The target is a bacterial type-5 uracil-DNA glycosylase, a member of a group of enzymes that remove uracil from DNA. The binding site spans its N-terminal helix, neighboring loops and a patch near its C-terminus, and the starting design is a 72-residue minibinder that lays two helices across this surface. All structures and outcomes here are computed, not measured in an assay.

Target sequence: MNDNKLLEIQQATIMCRQCPRLVDWRERVAVQKVRRFRDQEYWGKPLAGFGDPHAPVVIIGLAPAAHGGNRTGRMFTGDDSASWLINALHETGFANQNTSEHKDDGLVLSHVYITAAVRCAPPQNKPTRQEAANCFHFLVEELDVLKPRIVIVLGRFAFEAFRRYLNNRGINTRGLSFAHGKQETWTINSHRLTLLMSYHPSRQNTQTKKLTHDMFLEIFQRAQNILHDEARCF

Starting design: MRDERFERFFRMLTRFEQELQRYLQQLQIAYFEAGDGEKPYILGLYQFFSAMVDYFRELQRKLEEERRRRRR

Predicted starting complex, target first:
Amino acid sequence: MNDNKLLEIQQATIMCRQCPRLVDWRERVAVQKVRRFRDQEYWGKPLAGFGDPHAPVVIIGLAPAAHGGNRTGRMFTGDDSASWLINALHETGFANQNTSEHKDDGLVLSHVYITAAVRCAPPQNKPTRQEAANCFHFLVEELDVLKPRIVIVLGRFAFEAFRRYLNNRGINTRGLSFAHGKQETWTINSHRLTLLMSYHPSRQNTQTKKLTHDMFLEIFQRAQNILHDEARCF
Amino acid sequence: MRDERFERFFRMLTRFEQELQRYLQQLQIAYFEAGDGEKPYILGLYQFFSAMVDYFRELQRKLEEERRRRRR
């Protein structure tokens, strides 16, 4: 019904300048760059979510990387975390290819929409609490429009953003804690919503093997299984 | 035990939906980069392809329900 509503949210996100520290940082990085990308034009703006505008699965990340999404203009595009996520999505049938390098690379997401708690690249990947609060309404608006069956949070920061969304909807989240592989289900306005929790595929987590390919793949396979089981219906 | 013709048809529908998604996700990019005069036309195309995705997903679900009913 409100298909253009998501596009309006995305447009408003791209135009946002609410966080002066993040505006300054993302734009400064986009001018200064790093040697290996010095010949590229950086996006340097907030990142809209992207993917299937009818997605039953929403993936929530932390924030754009300074030389990843802040460079490429698309979430999870052009860095190592993107390689992990898109490969897992491809292996489980949510993506048409296993690479994510630039906006024009032919990547298509099916049944998945990717978004983040914070839309501007932050210094040291650490947005402030106030910056997360300023940005939160974009996530709320996306979730309200998409009404996903499944939400996958990548890391504690994304989990806390989604937890705040639940609290604002009157769901008691006392005792709910972040853990890789954890799953919870609620009914919100007659709509079932399942949360799946994953470690973020950061370099720290992947190089230390805190998160392995098999662990990450299992999260997305579980999401597919949930969708397929409900489609089968008795 | 599956009808091979139905399986080929489902694969065709899946490929078609992926193509519609490609158009939608490219139109999103075009919308953000477009001038004010172009945006209404891009939005119209976006809404058209979005409605097609909705329709084909509903059709796929109904066909899967019918296949399930015929098998038990």

Each variant is made from the running best, initially the starting design, and compared with it. Substitutions are always in the binder.

The first variant combines Glu17 to His, Gln26 to Asn, Leu43 to Glu and Gln47 to Lys. Its predicted association with the target is strongly disfavored relative to the running best. Before the change, Leu43 packs against target Asn4, Gln47 grazes that residue, Glu17 lies near the like-charged target Asp52, and Gln26 has no consistent partner. The variant cannot be placed reliably on the target, so its contacts are unknown and no single substitution can be blamed.

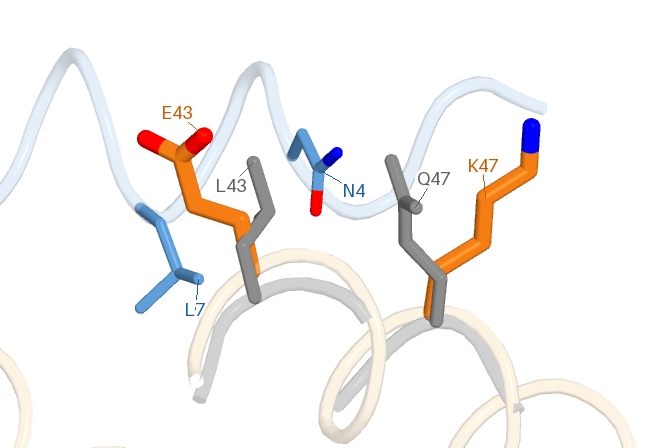
Gln47 to Lys and Leu43 to Glu near target Asn4 and Leu7, with old side chains gray, new ones orange and target residues blue. In every panel, a dashed line is a polar contact in that particular model; the text counts only contacts that most of the models share.

Gln18 to Met, in the first helix, yields a binder predicted to grip the target more firmly. The glutamine only brushes target Val108 and Ser110, whereas the methionine packs against both and against target Asn96. A flexible, nonpolar side chain probably covers this loop surface better than an amide does. Elsewhere, binder Glu17 gains a hydrogen bond to target Ser110, and binder Phe32 loses touch with target Ala48. Met18 is carried forward.

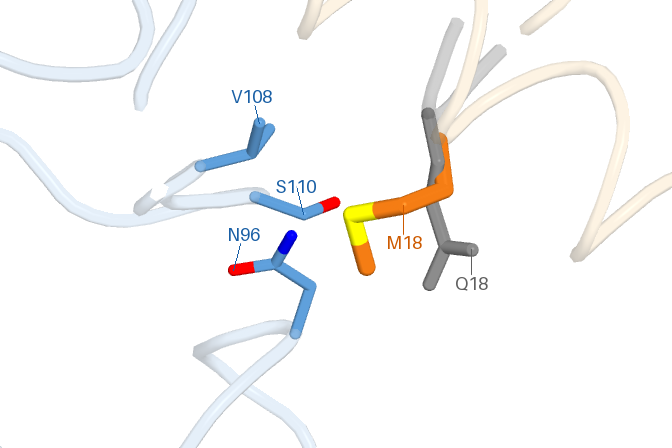
Gln18 to Met beside target Asn96, Val108 and Ser110.

With Met18 to Thr, Gln21 to Gly, Gln25 to Met and Val53 to Gln together, predicted affinity falls sharply, and no dependable binding mode emerges. Besides the new methionine, this variant replaces Gln21, which hydrogen-bonds to target Asp52, and Val53, which rests on target His54. It also replaces Gln25, which packs on target Gly51 and Val108 and hydrogen-bonds to the backbone of target Leu109. Methionine cannot reproduce that bond, and glycine tends to loosen helices, but the individual effects cannot be separated.

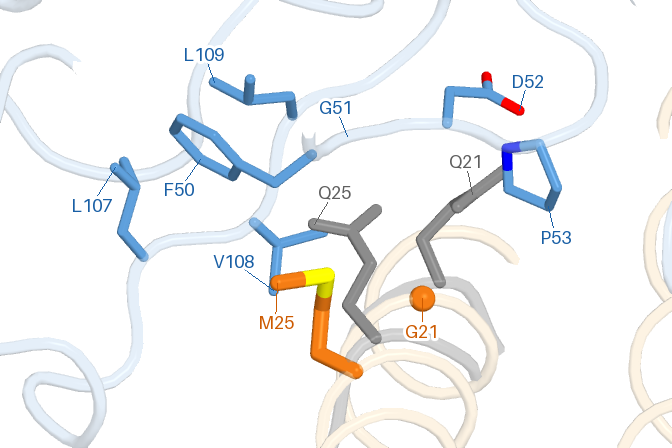
Gln25 to Met and Gln21 to Gly near target Gly51, Asp52, Val108 and Leu109.

For the binder carrying Tyr31 to Phe, the modelled association is on par with the running best. The tyrosine in this first-helix position skims target Leu7 and Gln11, while the phenylalanine packs on Leu7, suggesting that the hydroxyl adds little. The bond from binder Glu17 to target Ser110 disappears at no evident cost, so it is unlikely to explain the benefit of Met18. Tyr31 stays.

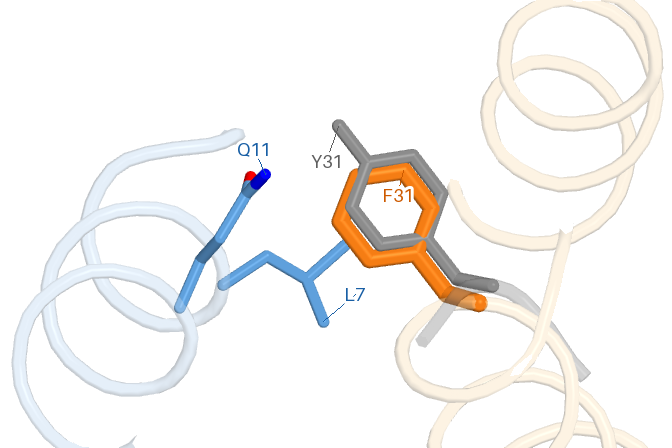
Tyr31 to Phe beside target Leu7 and Gln11.

Phe32 to Leu gives a binder expected to hold the target more tightly. The phenylalanine lies against Leu7, Gln10, Gln11 and Ile14 of the target's N-terminal helix, and the leucine keeps all but Leu7. Meanwhile, binder Gln28 gains a hydrogen bond to target Gln10, and binder Lys39 gains one to target Gln11. The smaller side chain may let the helices settle together more comfortably while still covering Ile14. Leu32 joins Met18 in the running best.

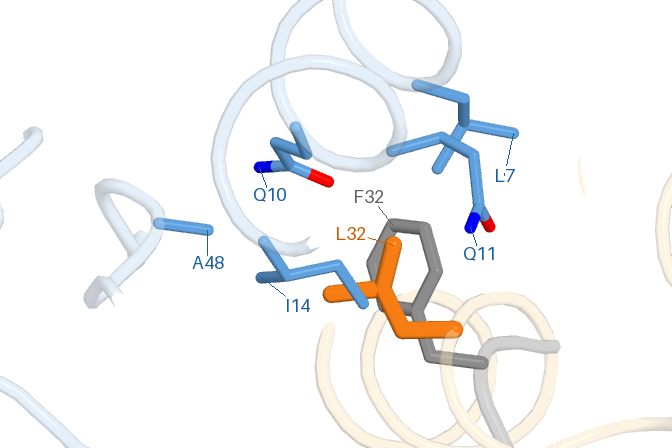
Phe32 to Leu among target Leu7, Gln10, Gln11, Ile14 and Ala48.

When Tyr31 to Phe is tried on this new background, computed affinity stays put. Both rings now pack on target Leu7, which again suggests that the ring does the work and the hydroxyl is optional. The tyrosine is retained.

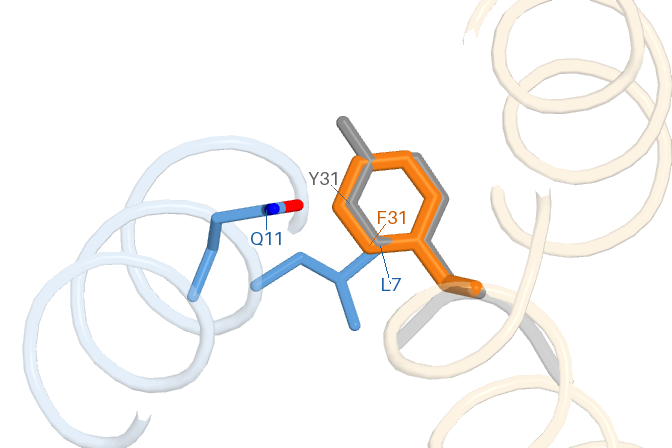
Tyr31 to Phe on the Leu32 background, with target Leu7 and Gln11.

With Asp54 to Ala, in the second helix, predicted association is about level with the running best. The aspartate hydrogen-bonds to target His54, which the alanine hardly reaches, and the bond between binder Gln28 and target Gln10 also goes. Neither appears essential, perhaps because water can satisfy such polar groups nearly as well. The substitution is not kept.

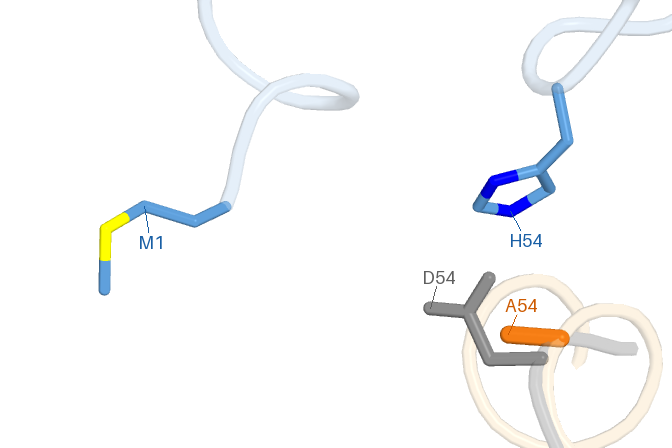
Asp54 to Ala near target Met1 and His54.

Glu7 to Arg yields a binder modelled to grip just as firmly. Neither side chain at this early position in the first helix makes lasting contact with the target, which probably explains why reversing the charge matters so little. Farther away, binder Asp54 trades its hydrogen bond to target His54 for simple packing. Glu7 remains.

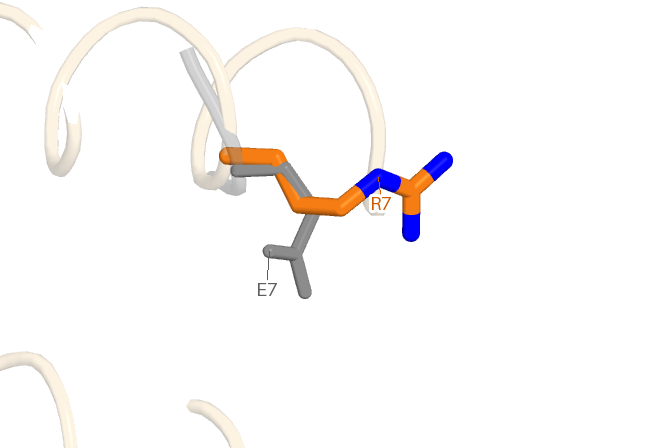
Glu7 to Arg, with no target residue close enough to be drawn.

In the case of Asp54 to Gly, affinity will probably stay much the same. Like alanine, glycine gives up the hydrogen bond and scarcely meets target His54. Binder Arg22 also loses its bond to the backbone of target Gly106, and binder Gln28 its bond to target Gln10. Even removing the side chain seems to be tolerated here, but with no gain, Asp54 stays.

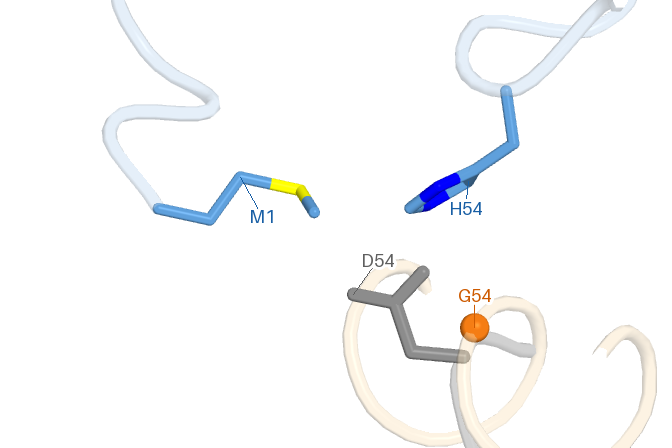
Asp54 to Gly near target Met1 and His54.

For Glu64 to Gln, late in the second helix, the computed association matches that of the running best. Acid and amide alike only graze target Ala231, and binder Asp54 picks up some packing on target His54. The charge at this edge of the interface seems unimportant, and the variant is set aside.

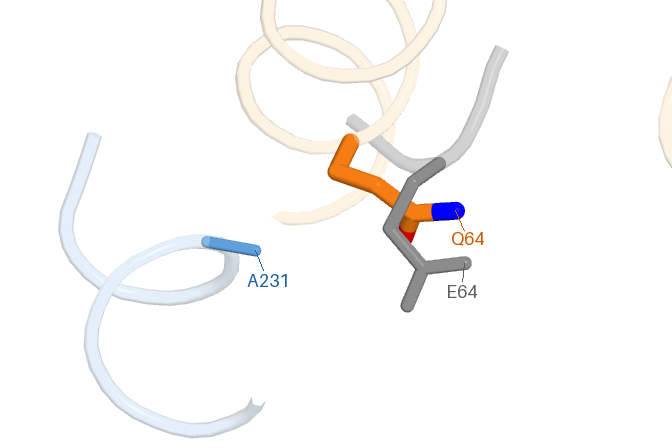
Glu64 to Gln beside target Ala231.

Combining Gln21 to Leu, Leu43 to Arg, Phe56 to Leu and Glu64 to Gln yields a binder predicted to grip more firmly. Leu21 gives up the glutamine's hydrogen bond to target Asp52, but still packs there and now reaches target Ser110. Arg43 rests on target Asn4 as the leucine did, while Leu56 and Gln64 have no regular target partners. Binder Gln28 packs on target Gln10 and shifts its backbone partner from target Gly51 to Gly49, and binder Glu17 no longer sits close to target Asp52.

Broader packing and less charge repulsion are plausible reasons for the gain. Glu64 to Gln made little difference alone, but none of the others can be singled out. All four are carried forward.

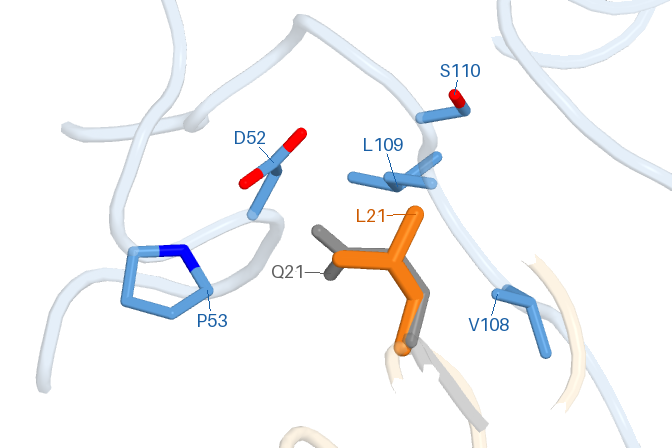
Gln21 to Leu among target Asp52, Pro53, Val108, Leu109 and Ser110.

With Ile29 to Ala, Tyr31 to Ile, Tyr46 to Glu and Asp54 to His, expected affinity drops steeply. Tyr46 packs on target Asp3, Leu7 and Pro53, whereas the glutamate merely brushes target Asn4 and Leu7. Ala29 loses the isoleucine's contact with target Lys103, His54 of the binder hardly touches its target namesake, and Ile31 still packs on target Leu7. Binder Gln28 also lets go of target Leu7 and Gln10. Exchanging a broad ring for an acid on a partly nonpolar patch makes position 46 a likely culprit, though it is not tested alone. The running best stands.

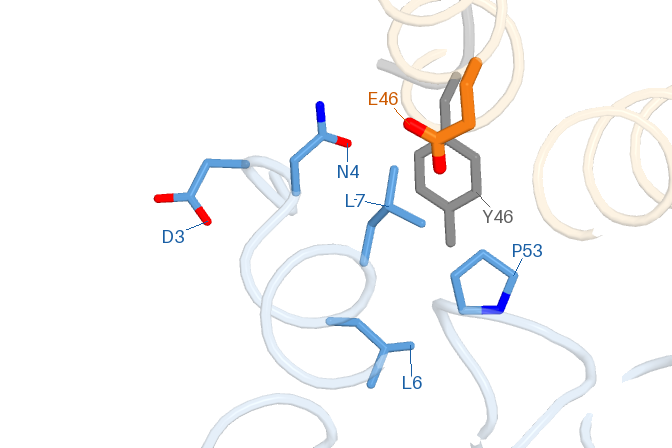
Tyr46 to Glu near target Asp3, Asn4, Leu6, Leu7 and Pro53.

For the binder carrying Leu21 to Asp, association is predicted to be heavily disfavored. The leucine's packing on target Asp52 and Ser110 gives way to a negative charge right beside Asp52. Binder Met18 also loses its hold on target Val108 and Ser110, and binder Gln28 switches back from target Gly49 to Gly51. Here a single substitution is responsible, probably through repulsion and lost packing that unsettle its neighbors. Leu21 is retained.

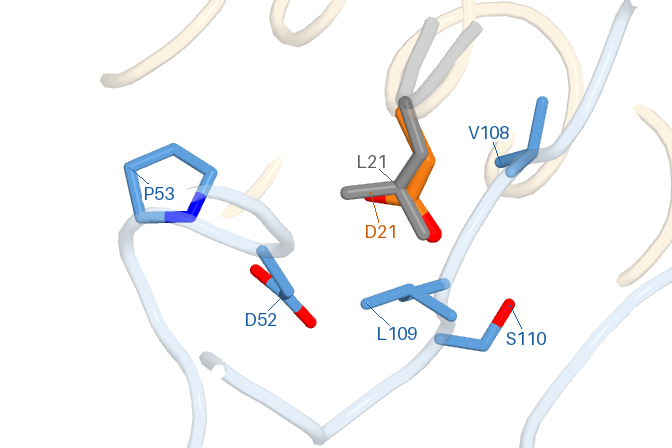
Leu21 to Asp among target Asp52, Pro53, Val108, Leu109 and Ser110.

Leu32 to Arg, Glu33 to Asp, Ala51 to Ile and Arg57 to Glu together give a binder expected to grip far less firmly. No trustworthy complex is obtained, so only the old contacts offer clues. Arg57 forms a salt bridge with target Asp52, bonds to the backbone of target His54 and packs on target His111, so a glutamate could turn attraction into repulsion. Arg32 would bring a charge next to target Ile14, and the shorter Asp33 might weaken the salt bridge to target Lys103. Ala51 has no regular target contact. Blame cannot be apportioned, and none of these is kept.

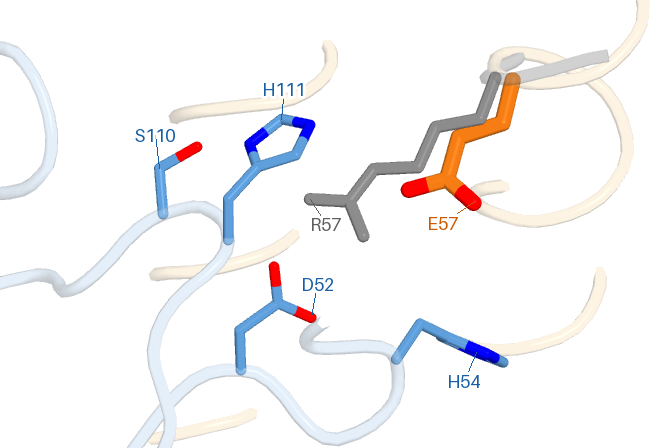
Arg57 to Glu, laid onto the earlier design's pose, near target Asp52, His54, Ser110 and His111.

With Tyr31 to Pro, Leu32 to Val, Tyr46 to Asn and Ser50 to Asp, affinity will probably decrease greatly. This variant also has no reliable placement. Proline may disrupt the first helix where Tyr31 meets target Leu7, while valine and asparagine offer less packing surface than Leu32 and Tyr46. Ser50 hydrogen-bonds to target Asp3 and His54, so an aspartate there would face another acid. Any of these could contribute, and the running best is unchanged.

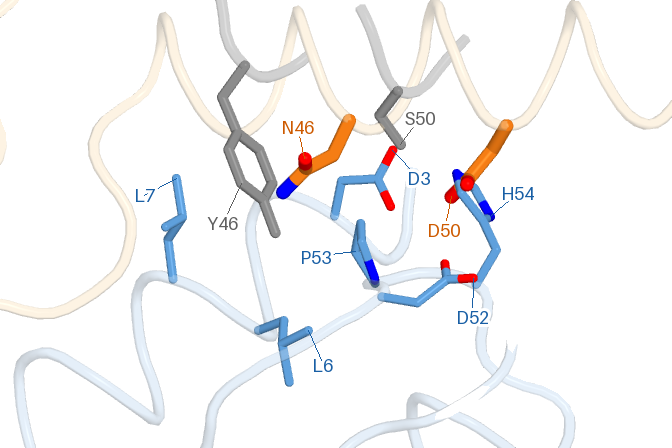
Ser50 to Asp and Tyr46 to Asn, laid onto the earlier design's pose, near target Asp3, Leu7, Pro53 and His54.

The overall best design carries Gln18 to Met, Gln21 to Leu, Phe32 to Leu, Leu43 to Arg, Phe56 to Leu and Glu64 to Gln. It is predicted to bind far better than the starting design, with a confidently modelled interface.

Final design: MRDERFERFFRMLTRFEMELLRYLQQLQIAYLEAGDGEKPYIRGLYQFFSAMVDYLRELQRKLQEERRRRRR

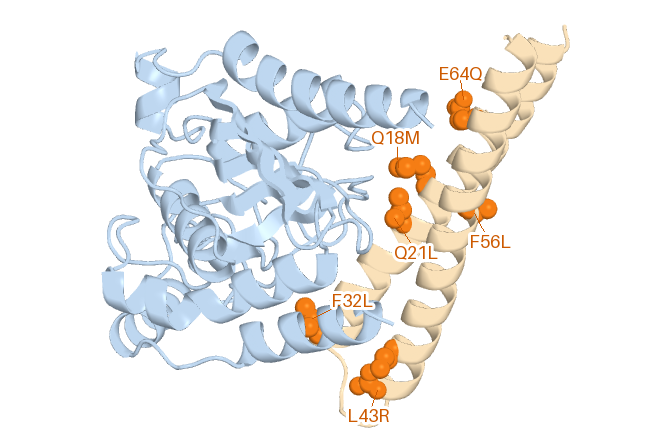
The whole final complex, with the target pale blue, the binder pale orange and side chains that differ from the start as orange spheres.

Against this target, the predictions favor nonpolar side chains along the binder's first helix: methionine at 18 against target Val108 and Ser110, and leucine over phenylalanine at 32 against target Gln10, Gln11 and Ile14. Leucine at 21, over target Asp52 and Ser110, also fits, though its advantage over glutamine is not isolated. Either tyrosine or phenylalanine serves at 31 against target Leu7.

The modelled interface also rests on a broad ring at binder position 46, hydrogen-bonding side chains at 25, 28 and 50, an acid at 33 for target Lys103, and arginine at 57 for target Asp52. Their individual importance is inferred from contacts and combined substitutions. Binder positions 7, 54 and 64 tolerate the single changes tried. What the predictions most clearly disfavor is an acid at 21, beside target Asp52. With less certainty, they also argue against acids at 46, 50 and 57, a positive charge at 32, and proline or glycine along the contact face of the first helix.